Mutating a nanobody against WD repeat and SOCS box-containing protein 1

The starting design is a 115-residue nanobody that lies against the strands and neighbouring loops of its target, WD repeat and SOCS box-containing protein 1 from Ovalentaria, using both its CDRs and its framework. All structures and binding outcomes here come from computational prediction, and none has been measured.

Target sequence: MPKGLFRGSLAPEPPGQSVFLWNMDKYTLIRKLEGHHNDVVSCEFSPDGALLATASYDTRVIVWDHHKATILLELGHLFPPPSPIFAGGANDRWVRSVSFCPDGRHIASITDDKLVRFWSIEERAPQAIASVSNGLCCAFSSEGSVLAAGTRDGSVHLWECPRSIASLQHMCRMALRRVMATQQVEALAIPTPLRDYLTYKVI

Starting nanobody: QVQLQESGGGLVQAGGSLRLSCAASGSISSKSVTTWYRQAPGKQREWVATMLSNGNTDYASSVEGRFTLSRDNAKNTVYLQMNSLKPEDTAVYYCNLYNNGREYWGQGTQVTVSS

Backbone model:
């Protein structure tokens, strides 16, 4: 079903905490994703379309199984997440931007602490950190070897990304998940460990 | 639960050295990542250095060549060796740990470098 590739859109509301997923063939709302506690300002699908990363002023990047509307992991949050505070005080953990690496295994984030972080989803920790003042957005090159960040003063900063070699299993997972939603994988007659891997319950 | 304790701060003359320690207690992943930050009075907190899970280290340009990270895995402790200290290095130094998807902070240790 080639028209079944869904695309999400960011639709911040007051308080701006929800993410809306739309069917762009039918122009209908598919679902809302709820879990952020402050403005959601950036989102991007994984390269296989199976995952969605969202960035929020609640200090977190959330990675979702958007087919099931479930949270798979959270990066960079404080527990409990801080309440929304807008009274001029710096909350240097607001996440301004998120990007999924084309390898499907890494995420870049920009926060108000003047850092760009290159996260390993498997390790749930940064594999590289760099300074960038007033960063607003970031994006990977199409092959994932370069990360670009744009700043408020109009400069663009580039970094070579740490090298990683994806396993054959992960490359096969991404190929399958480009054409299968989570519910379709769950319906396969396959062993539970493989089903858990293909649905990203195991990274 | 994970708890962090910084130690090793103090008063030192310019050109001197200090070694800060960040000791972690609790269940620590082999993939954990330790970061040092510092905050001078009236300034925003700034990143200083990071010890990645594979042992690789990254440093802010303001401290590169003068500060060195090391780790004692038996003690779950990361050290920040600070050499050739300058008055501009005066700050409260904070240890930060990413462990199993969670971020933890220590209470901070004061470093004062006199001219």
């Amino acid at each position: 079903m080639p028209k079944g590739l869904f695309r999400g859109s960011l639709a911040p509301e007051p308080p701006g905490q929800s993410v809306f997923l739309w069917n762009m063939d039918k122009y209908t709302l598919i679902r809302k994703l709820e879990g952020h506690h402050n403005d959601v300002v950036s989102c991007e699908f994984s390269p296989d379309g199976a995952l969605l990363a969202t960035a929020s002023y609640d200090t977190r990047v959330i990675v979702w199984d958007h087919h099931k509307a479930t949270i798979l992991l959270e990066l960079g949050h404080l527990f409990p997440p801080p309440s929304p505070i807008f009274a001029g005080g710096a909350n240097d953990r607001w996440v301004r931007s998120v990007s999924f690496c084309p390898d499907g295994r890494h995420i870049a984030s920009i926060t108000d602490d003047k850092l760009v972080r290159f996260w390993s989803i498997e390790e749930r920790a940064p594999q590289a950190i760099a300074s960038v003042s007033n960063g607003l957005c970031c994006a990977f090159s199409s092959e994932g070897s370069v990360l670009a960040a744009g700043t408020r003063d109009g400069s663009v900063h580039l970094w070579e990304c740490p090298r990683s070699i994806a396993s054959l299993q992960h490359m096969c997972r991404m190929a399958l998940r480009r054409v299968m939603a989570t519910q379709q994988v769950e319906a396969l007659a396959i062993p539970t460990p493989l089903r858990d891997y293909l649905t990203y319950k195991v990274i | 639960q994970v708890q962090l304790q910084e130690s090793g701060g103090g008063l030192v003359q310019a050109g001197g050295s200090l070694r800060l320690s960040c000791a972690a207690s609790g269940s620590i992943s082999s993939k954990s990542v330790t970061t040092w930050y510092r905050q001078a009075p009236g300034k925003q907190r700034e990143w200083v250095a990071t010890m990645l899970s594979n042992g690789n280290t990254d440093y802010a340009s303001s401290v590169e060549g003068r500060f060195t990270l090391s780790r004692d895995n038996a003690k779950n402790t990361v050290y920040l060796q600070m050499n050739s200290l300058k008055p501009e290095d005066t700050a409260v130094y904070y240890c930060n740990l990413y462990n199993n998807g969670r971020e933890y902070w220590g209470q901070g240790t004061q470093v004062t470098v006199s001219s």

Residues are numbered sequentially along each chain, without an antibody numbering scheme. Framework Tyr37 and Trp47 rest on target Leu115, while Arg45 forms a salt bridge with target Asp92. CDR1 and CDR2 follow the target from Glu123 to Ile129, and CDR3 reaches target Trp119, Leu78 and Arg93. Each mutant is built on and compared with the reference, the best design so far.

The first mutant changes lysine 31 to aspartate in CDR1 and tyrosine 98 to lysine in CDR3. Lys31 lies against target Glu123, and Tyr98 hydrogen-bonds to target Arg117 while resting on Trp119 and Pro126. Predicted affinity is far lower, and no reliable pose emerges. Both mutations put like charges near each other, which may contribute.

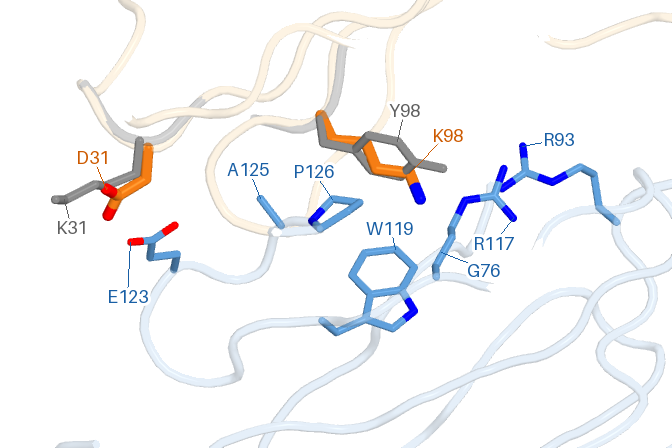
Lysine 31 to aspartate and tyrosine 98 to lysine, overlaid on the reference pose near target Glu123, Arg117 and Trp119, with old side chains gray, new ones orange and target residues blue. Dashes in these pictures mark polar contacts in a single prediction; the description keeps to bonds found in a majority of the models.

Next come threonine 50 to tyrosine, tyrosine 98 to arginine and glycine 101 to aspartate. Thr50, in CDR2, contacts target Ile129, and Gly101, in CDR3, grazes target Glu74, His77 and Arg124. The modelled interface deteriorates sharply, leaving the nanobody's placement uncertain. Crowding at position 50 or either new charge could be responsible.

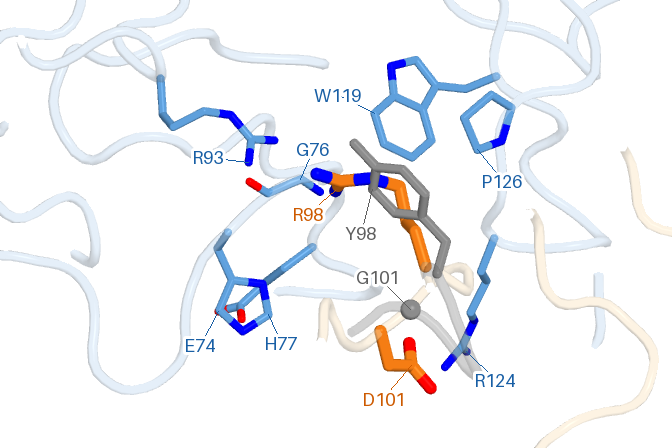
Tyrosine 98 to arginine and glycine 101 to aspartate, overlaid on the reference pose near target Glu74, Trp119 and Arg124.

Aspartate 58 to histidine alters a CDR2 residue that only brushes target Ile129. Predicted affinity is lower. Without a dependable pose, contacts offer no explanation.

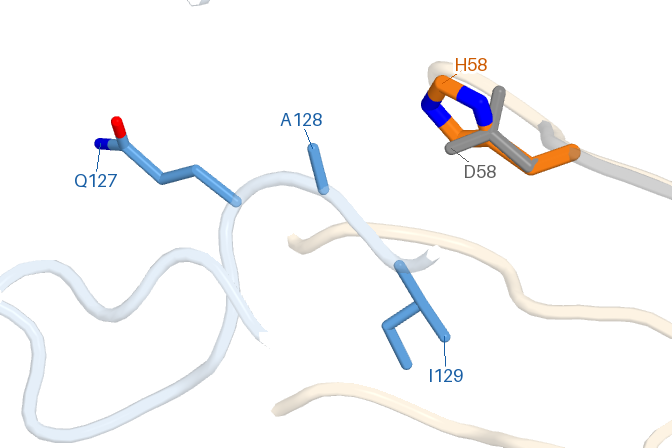
Aspartate 58 to histidine, overlaid on the reference pose beside target Ala128 and Ile129.

Aspartate 58 to glutamine replaces the same lightly engaged residue. The modelled interface improves, and this mutant becomes the reference. Gln58 packs against target Ile129 and hydrogen-bonds to its backbone, while framework Trp105 gains contact with target Leu78. A longer, flexible amide probably reaches a strand that aspartate cannot engage.

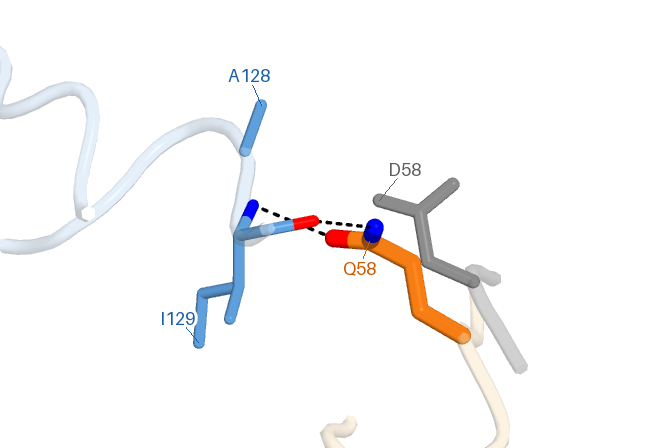
Aspartate 58 to glutamine beside target Ala128 and Ile129.

Threonine 50 to tyrosine and tyrosine 98 to arginine now accompany glycine 101 to glutamine. In the reference, these positions meet target Ile129, the Trp119–Ala125–Pro126 patch and, faintly, Glu74 and Arg124, respectively. Predicted affinity is much lower, with no trustworthy pose. The similar result with a neutral or acidic residue at 101 casts suspicion on the two shared mutations.

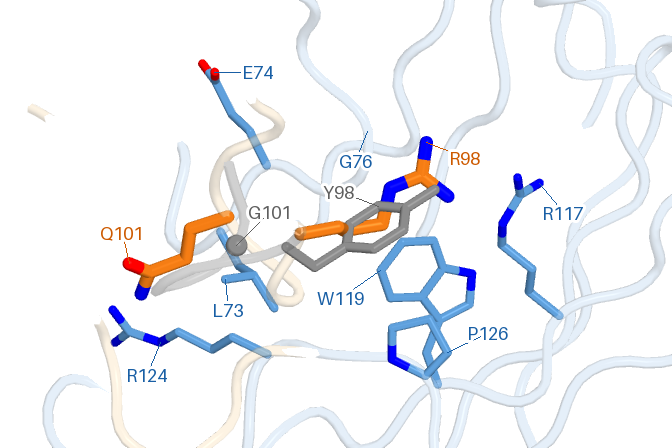
Tyrosine 98 to arginine and glycine 101 to glutamine, overlaid on the reference pose near target Glu74, Trp119 and Arg124.

Another mutant combines serine 53 to alanine, glycine 101 to tryptophan and arginine 102 to valine. Ser53 hydrogen-bonds to target Glu123, Gly101 makes little contact, and Arg102 lies against target Phe79. Predicted affinity is higher, and all three mutations are carried forward. Trp101 nestles among target Leu73, Leu75, Trp119, Ile121 and Arg124, with a backbone-to-backbone hydrogen bond to the last, and binder Asn100 also bonds to Arg124. Ala53 and Val102 scarcely reach the target, so filling this largely hydrophobic pocket is the likeliest benefit, although it is not isolated here.

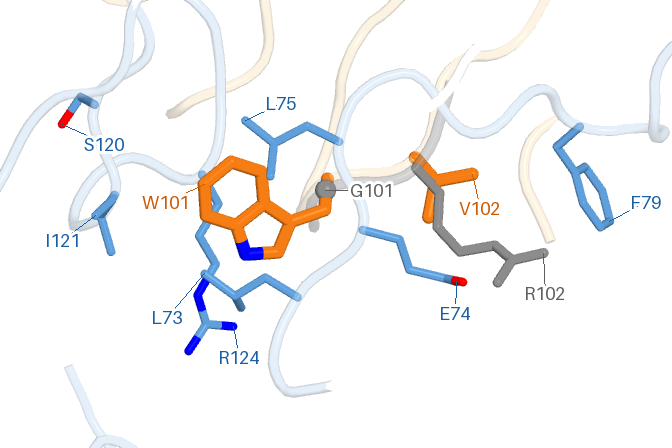
Glycine 101 to tryptophan and arginine 102 to valine near target Leu73, Leu75, Phe79, Ile121 and Arg124.

Tyrosine 98 to phenylalanine removes the hydroxyl from a ring resting on target Trp119 and Pro126. The modelled interface deteriorates. Phe98 keeps both contacts and adds target Arg117, but framework Gln44 loses its hydrogen bond to the backbone of target Asp112, and Trp105 leaves target Leu78. The local contacts do not explain the decline, which may reflect a subtle change in seating.

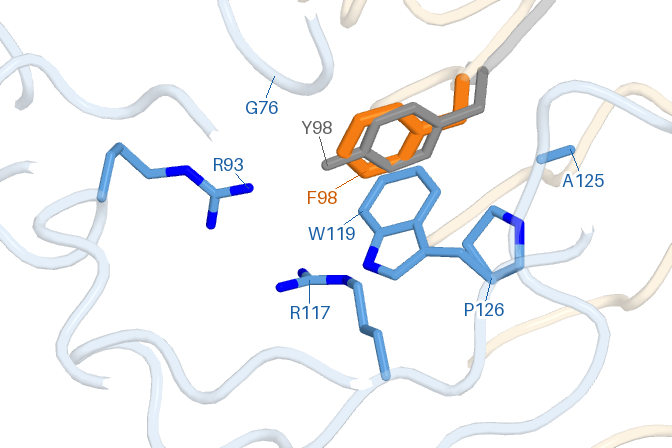
Tyrosine 98 to phenylalanine near target Arg117, Trp119 and Pro126.

Leucine 52 to methionine is paired with glutamine 58 to glycine. Leu52 covers target Gln127 and Ala128, and Gln58 holds target Ile129. The result is a far lower predicted affinity. Met52 retains leucine's contacts and extends to Ile129, whereas Gly58 makes no lasting contact, so losing glutamine's hydrogen bond and packing is the more plausible cause.

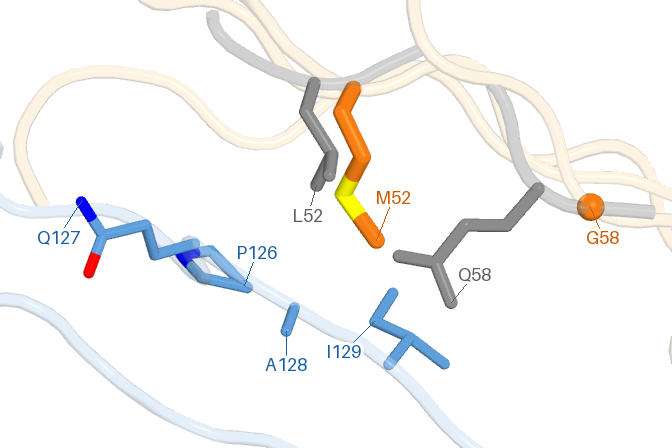
Leucine 52 to methionine and glutamine 58 to glycine along target Gln127, Ala128 and Ile129.

Leucine 52 to isoleucine, asparagine 100 to histidine and tyrosine 104 to alanine follow together. The original residues respectively cover target Gln127 and Ala128, bond to Arg124 and skim Phe79. The modelled interface deteriorates severely. No convincing pose remains from which to separate the three effects.

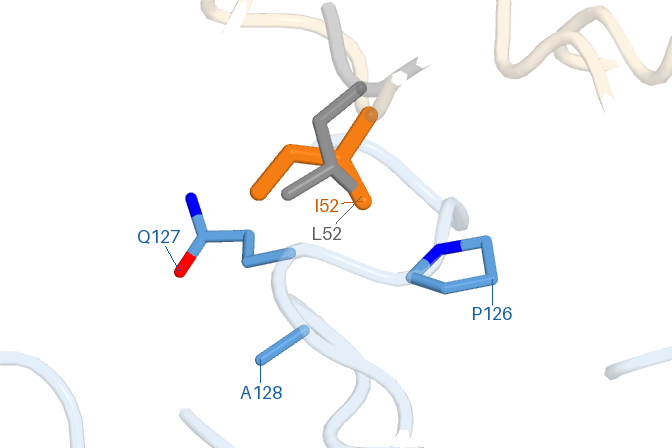
Leucine 52 to isoleucine near target Pro126, Gln127 and Ala128.

The same positions then receive leucine 52 to phenylalanine, asparagine 100 to alanine and tyrosine 104 to tryptophan. Predicted affinity is lower than for the reference. Phe52 spreads across target Pro126 to Ile129, but Ala100 hardly reaches target Arg124 and Trp104 finds no stable partner. Framework contacts with target Asp112, Asp113 and Leu78 also disappear. Wider coverage at 52 apparently fails to offset these losses.

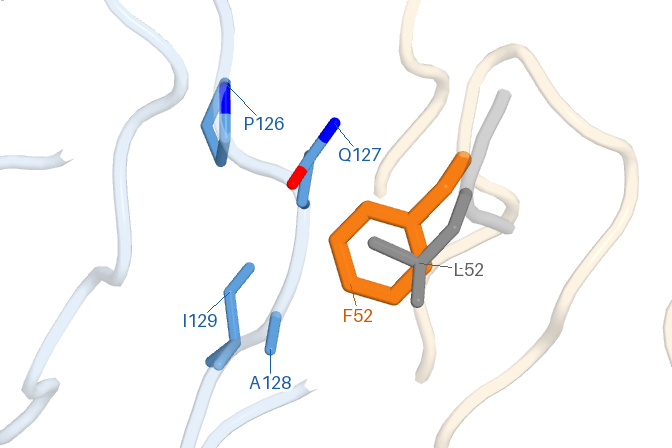
Leucine 52 to phenylalanine along target Pro126 to Ile129.

Threonine 50 to tryptophan comes with glutamate 103 to isoleucine. Thr50 touches target Ile129, while Glu103 forms a salt bridge with target Arg93, contacts Leu78 and shares a backbone hydrogen bond with His77. The modelled interface deteriorates greatly, and the pose shifts. Trp50 spans target Pro126 to Ile129, Ile103 lies against target Gly76 and His77, and the bonds from binder Gln44 and Asn100 vanish. Both the added bulk and the missing salt bridge could unseat the nanobody.

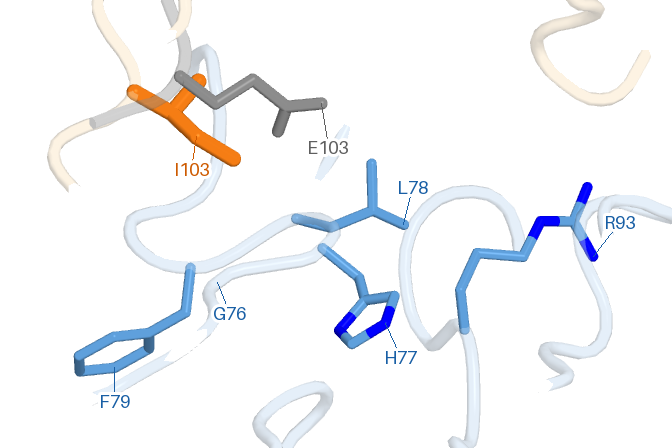
Glutamate 103 to isoleucine near target His77, Leu78 and Arg93.

Threonine 50 to isoleucine, alone, makes the residue facing target Ile129 larger and nonpolar. Predicted affinity is far lower. Ile50 still touches Ile129, but Gln58 no longer packs there, and Gln44 and Trp105 lose their holds on target Asp112 and Leu78. Together with the tyrosine and tryptophan mutants, this suggests little spare room at position 50.

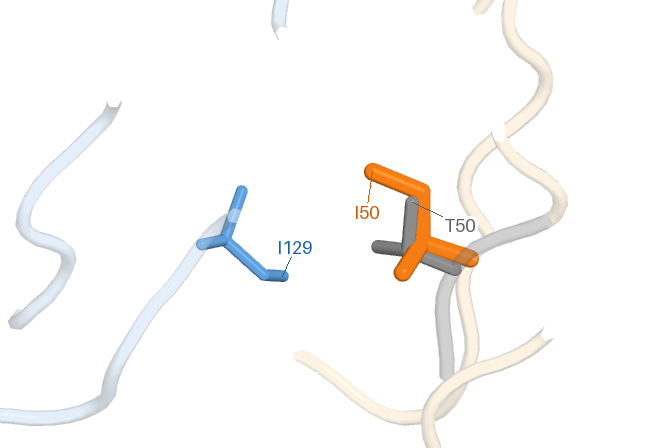
Threonine 50 to isoleucine opposite target Ile129.

A further mutant carries valine 33 to phenylalanine, tyrosine 98 to threonine and asparagine 100 to leucine. Val33, in CDR1, shares target Pro126 with Tyr98, and Asn100 bonds to target Arg124. Predicted affinity is much lower, and the pose is unresolved. Leucine cannot make asparagine's side-chain hydrogen bonds, but any of the three mutations might be responsible.

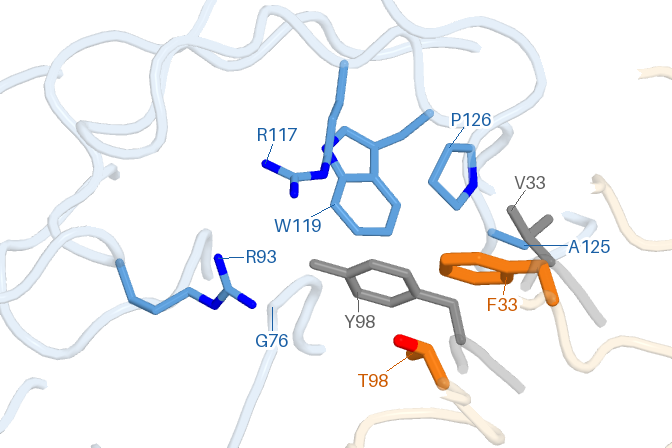
Valine 33 to phenylalanine and tyrosine 98 to threonine near target Trp119, Ala125 and Pro126.

Valine 33 to proline and tyrosine 98 to phenylalanine again alter both residues on target Pro126. The modelled interface deteriorates steeply. Pro33 touches target Ala125 instead, Phe98 keeps tyrosine's packing, and the Gln44 and Trp105 contacts with target Asp112 and Leu78 are lost. The decline exceeds that with Phe98 alone, implicating proline, perhaps through its constrained backbone.

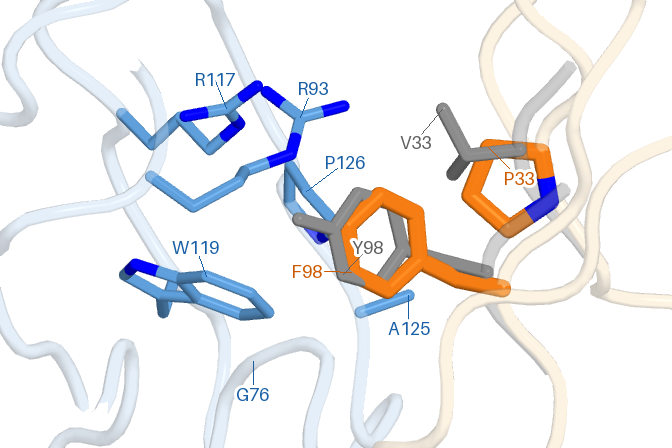
Valine 33 to proline and tyrosine 98 to phenylalanine near target Trp119, Ala125 and Pro126.

Tryptophan 101 to tyrosine changes the ring lodged among target Leu73, Leu75, Trp119, Ile121 and Arg124. Predicted affinity is lower. Tyr101 packs and hydrogen-bonds only with Arg124, and binder Asn100 and Gln44 lose their bonds. The pocket seems to need the broader indole ring.

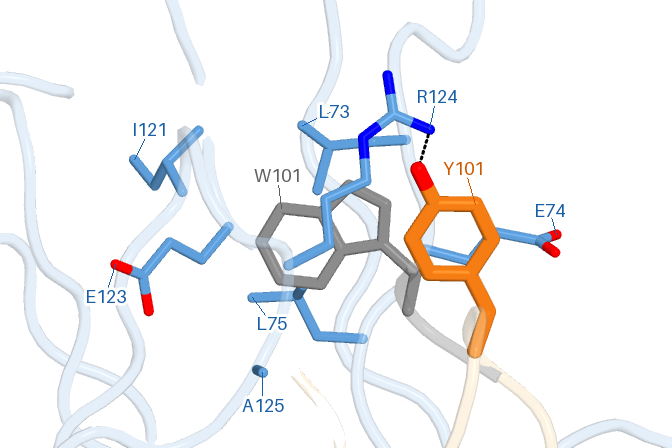
Tryptophan 101 to tyrosine near target Leu73, Leu75, Ile121 and Arg124.

Alanine 53 to leucine joins tyrosine 98 to methionine. Ala53 only grazes target Glu123, and Tyr98 sits on target Trp119 and Pro126. The modelled interface improves, making this mutant the reference. Leu53 packs against Glu123, and Met98 contacts Trp119 and Ala125. Leucine's reach and methionine's flexibility may each give a closer fit, but neither is tested alone.

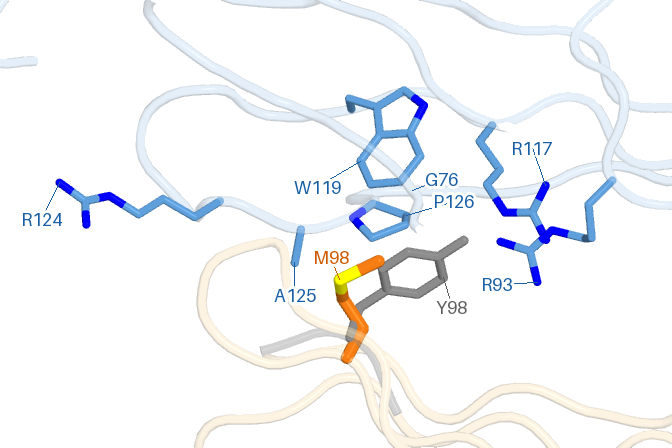
Tyrosine 98 to methionine near target Trp119, Ala125 and Pro126.

This is the best design overall, with a confidently modelled interface and a far higher predicted affinity than the start. It carries Leu53, Gln58, Met98, Trp101 and Val102.

Final nanobody: QVQLQESGGGLVQAGGSLRLSCAASGSISSKSVTTWYRQAPGKQREWVATMLLNGNTQYASSVEGRFTLSRDNAKNTVYLQMNSLKPEDTAVYYCNLMNNWVEYWGQGTQVTVSS

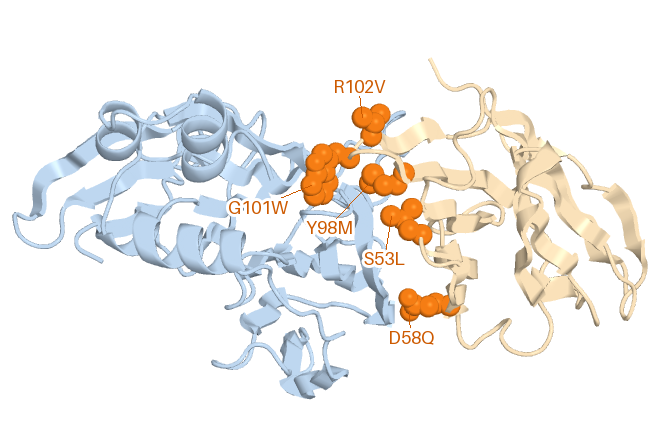
The whole final complex, with the target pale blue, the nanobody pale orange and side chains that differ from the start as orange spheres.

The predictions favor a binder that fills the target's pocket of Leu73, Leu75, Trp119, Ile121 and Arg124 with tryptophan at 101, supported by Asn100 bonding to Arg124. Along the target's Glu123 to Ile129 stretch, they favor leucines at 52 and 53, a compact threonine at 50 and a glutamine at 58 that reaches the backbone. Uncharged, flexible methionine at 98 suits target Trp119, at least in combination with Leu53. Around this core, the best model keeps salt bridges from Arg45 and Glu103 to target Asp92 and Arg93, hydrogen bonds from Tyr37 and Gln44 to target Arg117 and Asp112, and packing of Trp47 and Trp105 on target Leu115 and Leu78. The predictions disfavor enlarging position 50, histidine at 58, phenylalanine at 98 and tyrosine at 101. On the less certain evidence of combined mutations, they also argue against positive charge at 98, proline at 33, glycine at 58 and giving up the polar side chains at 100 and 103.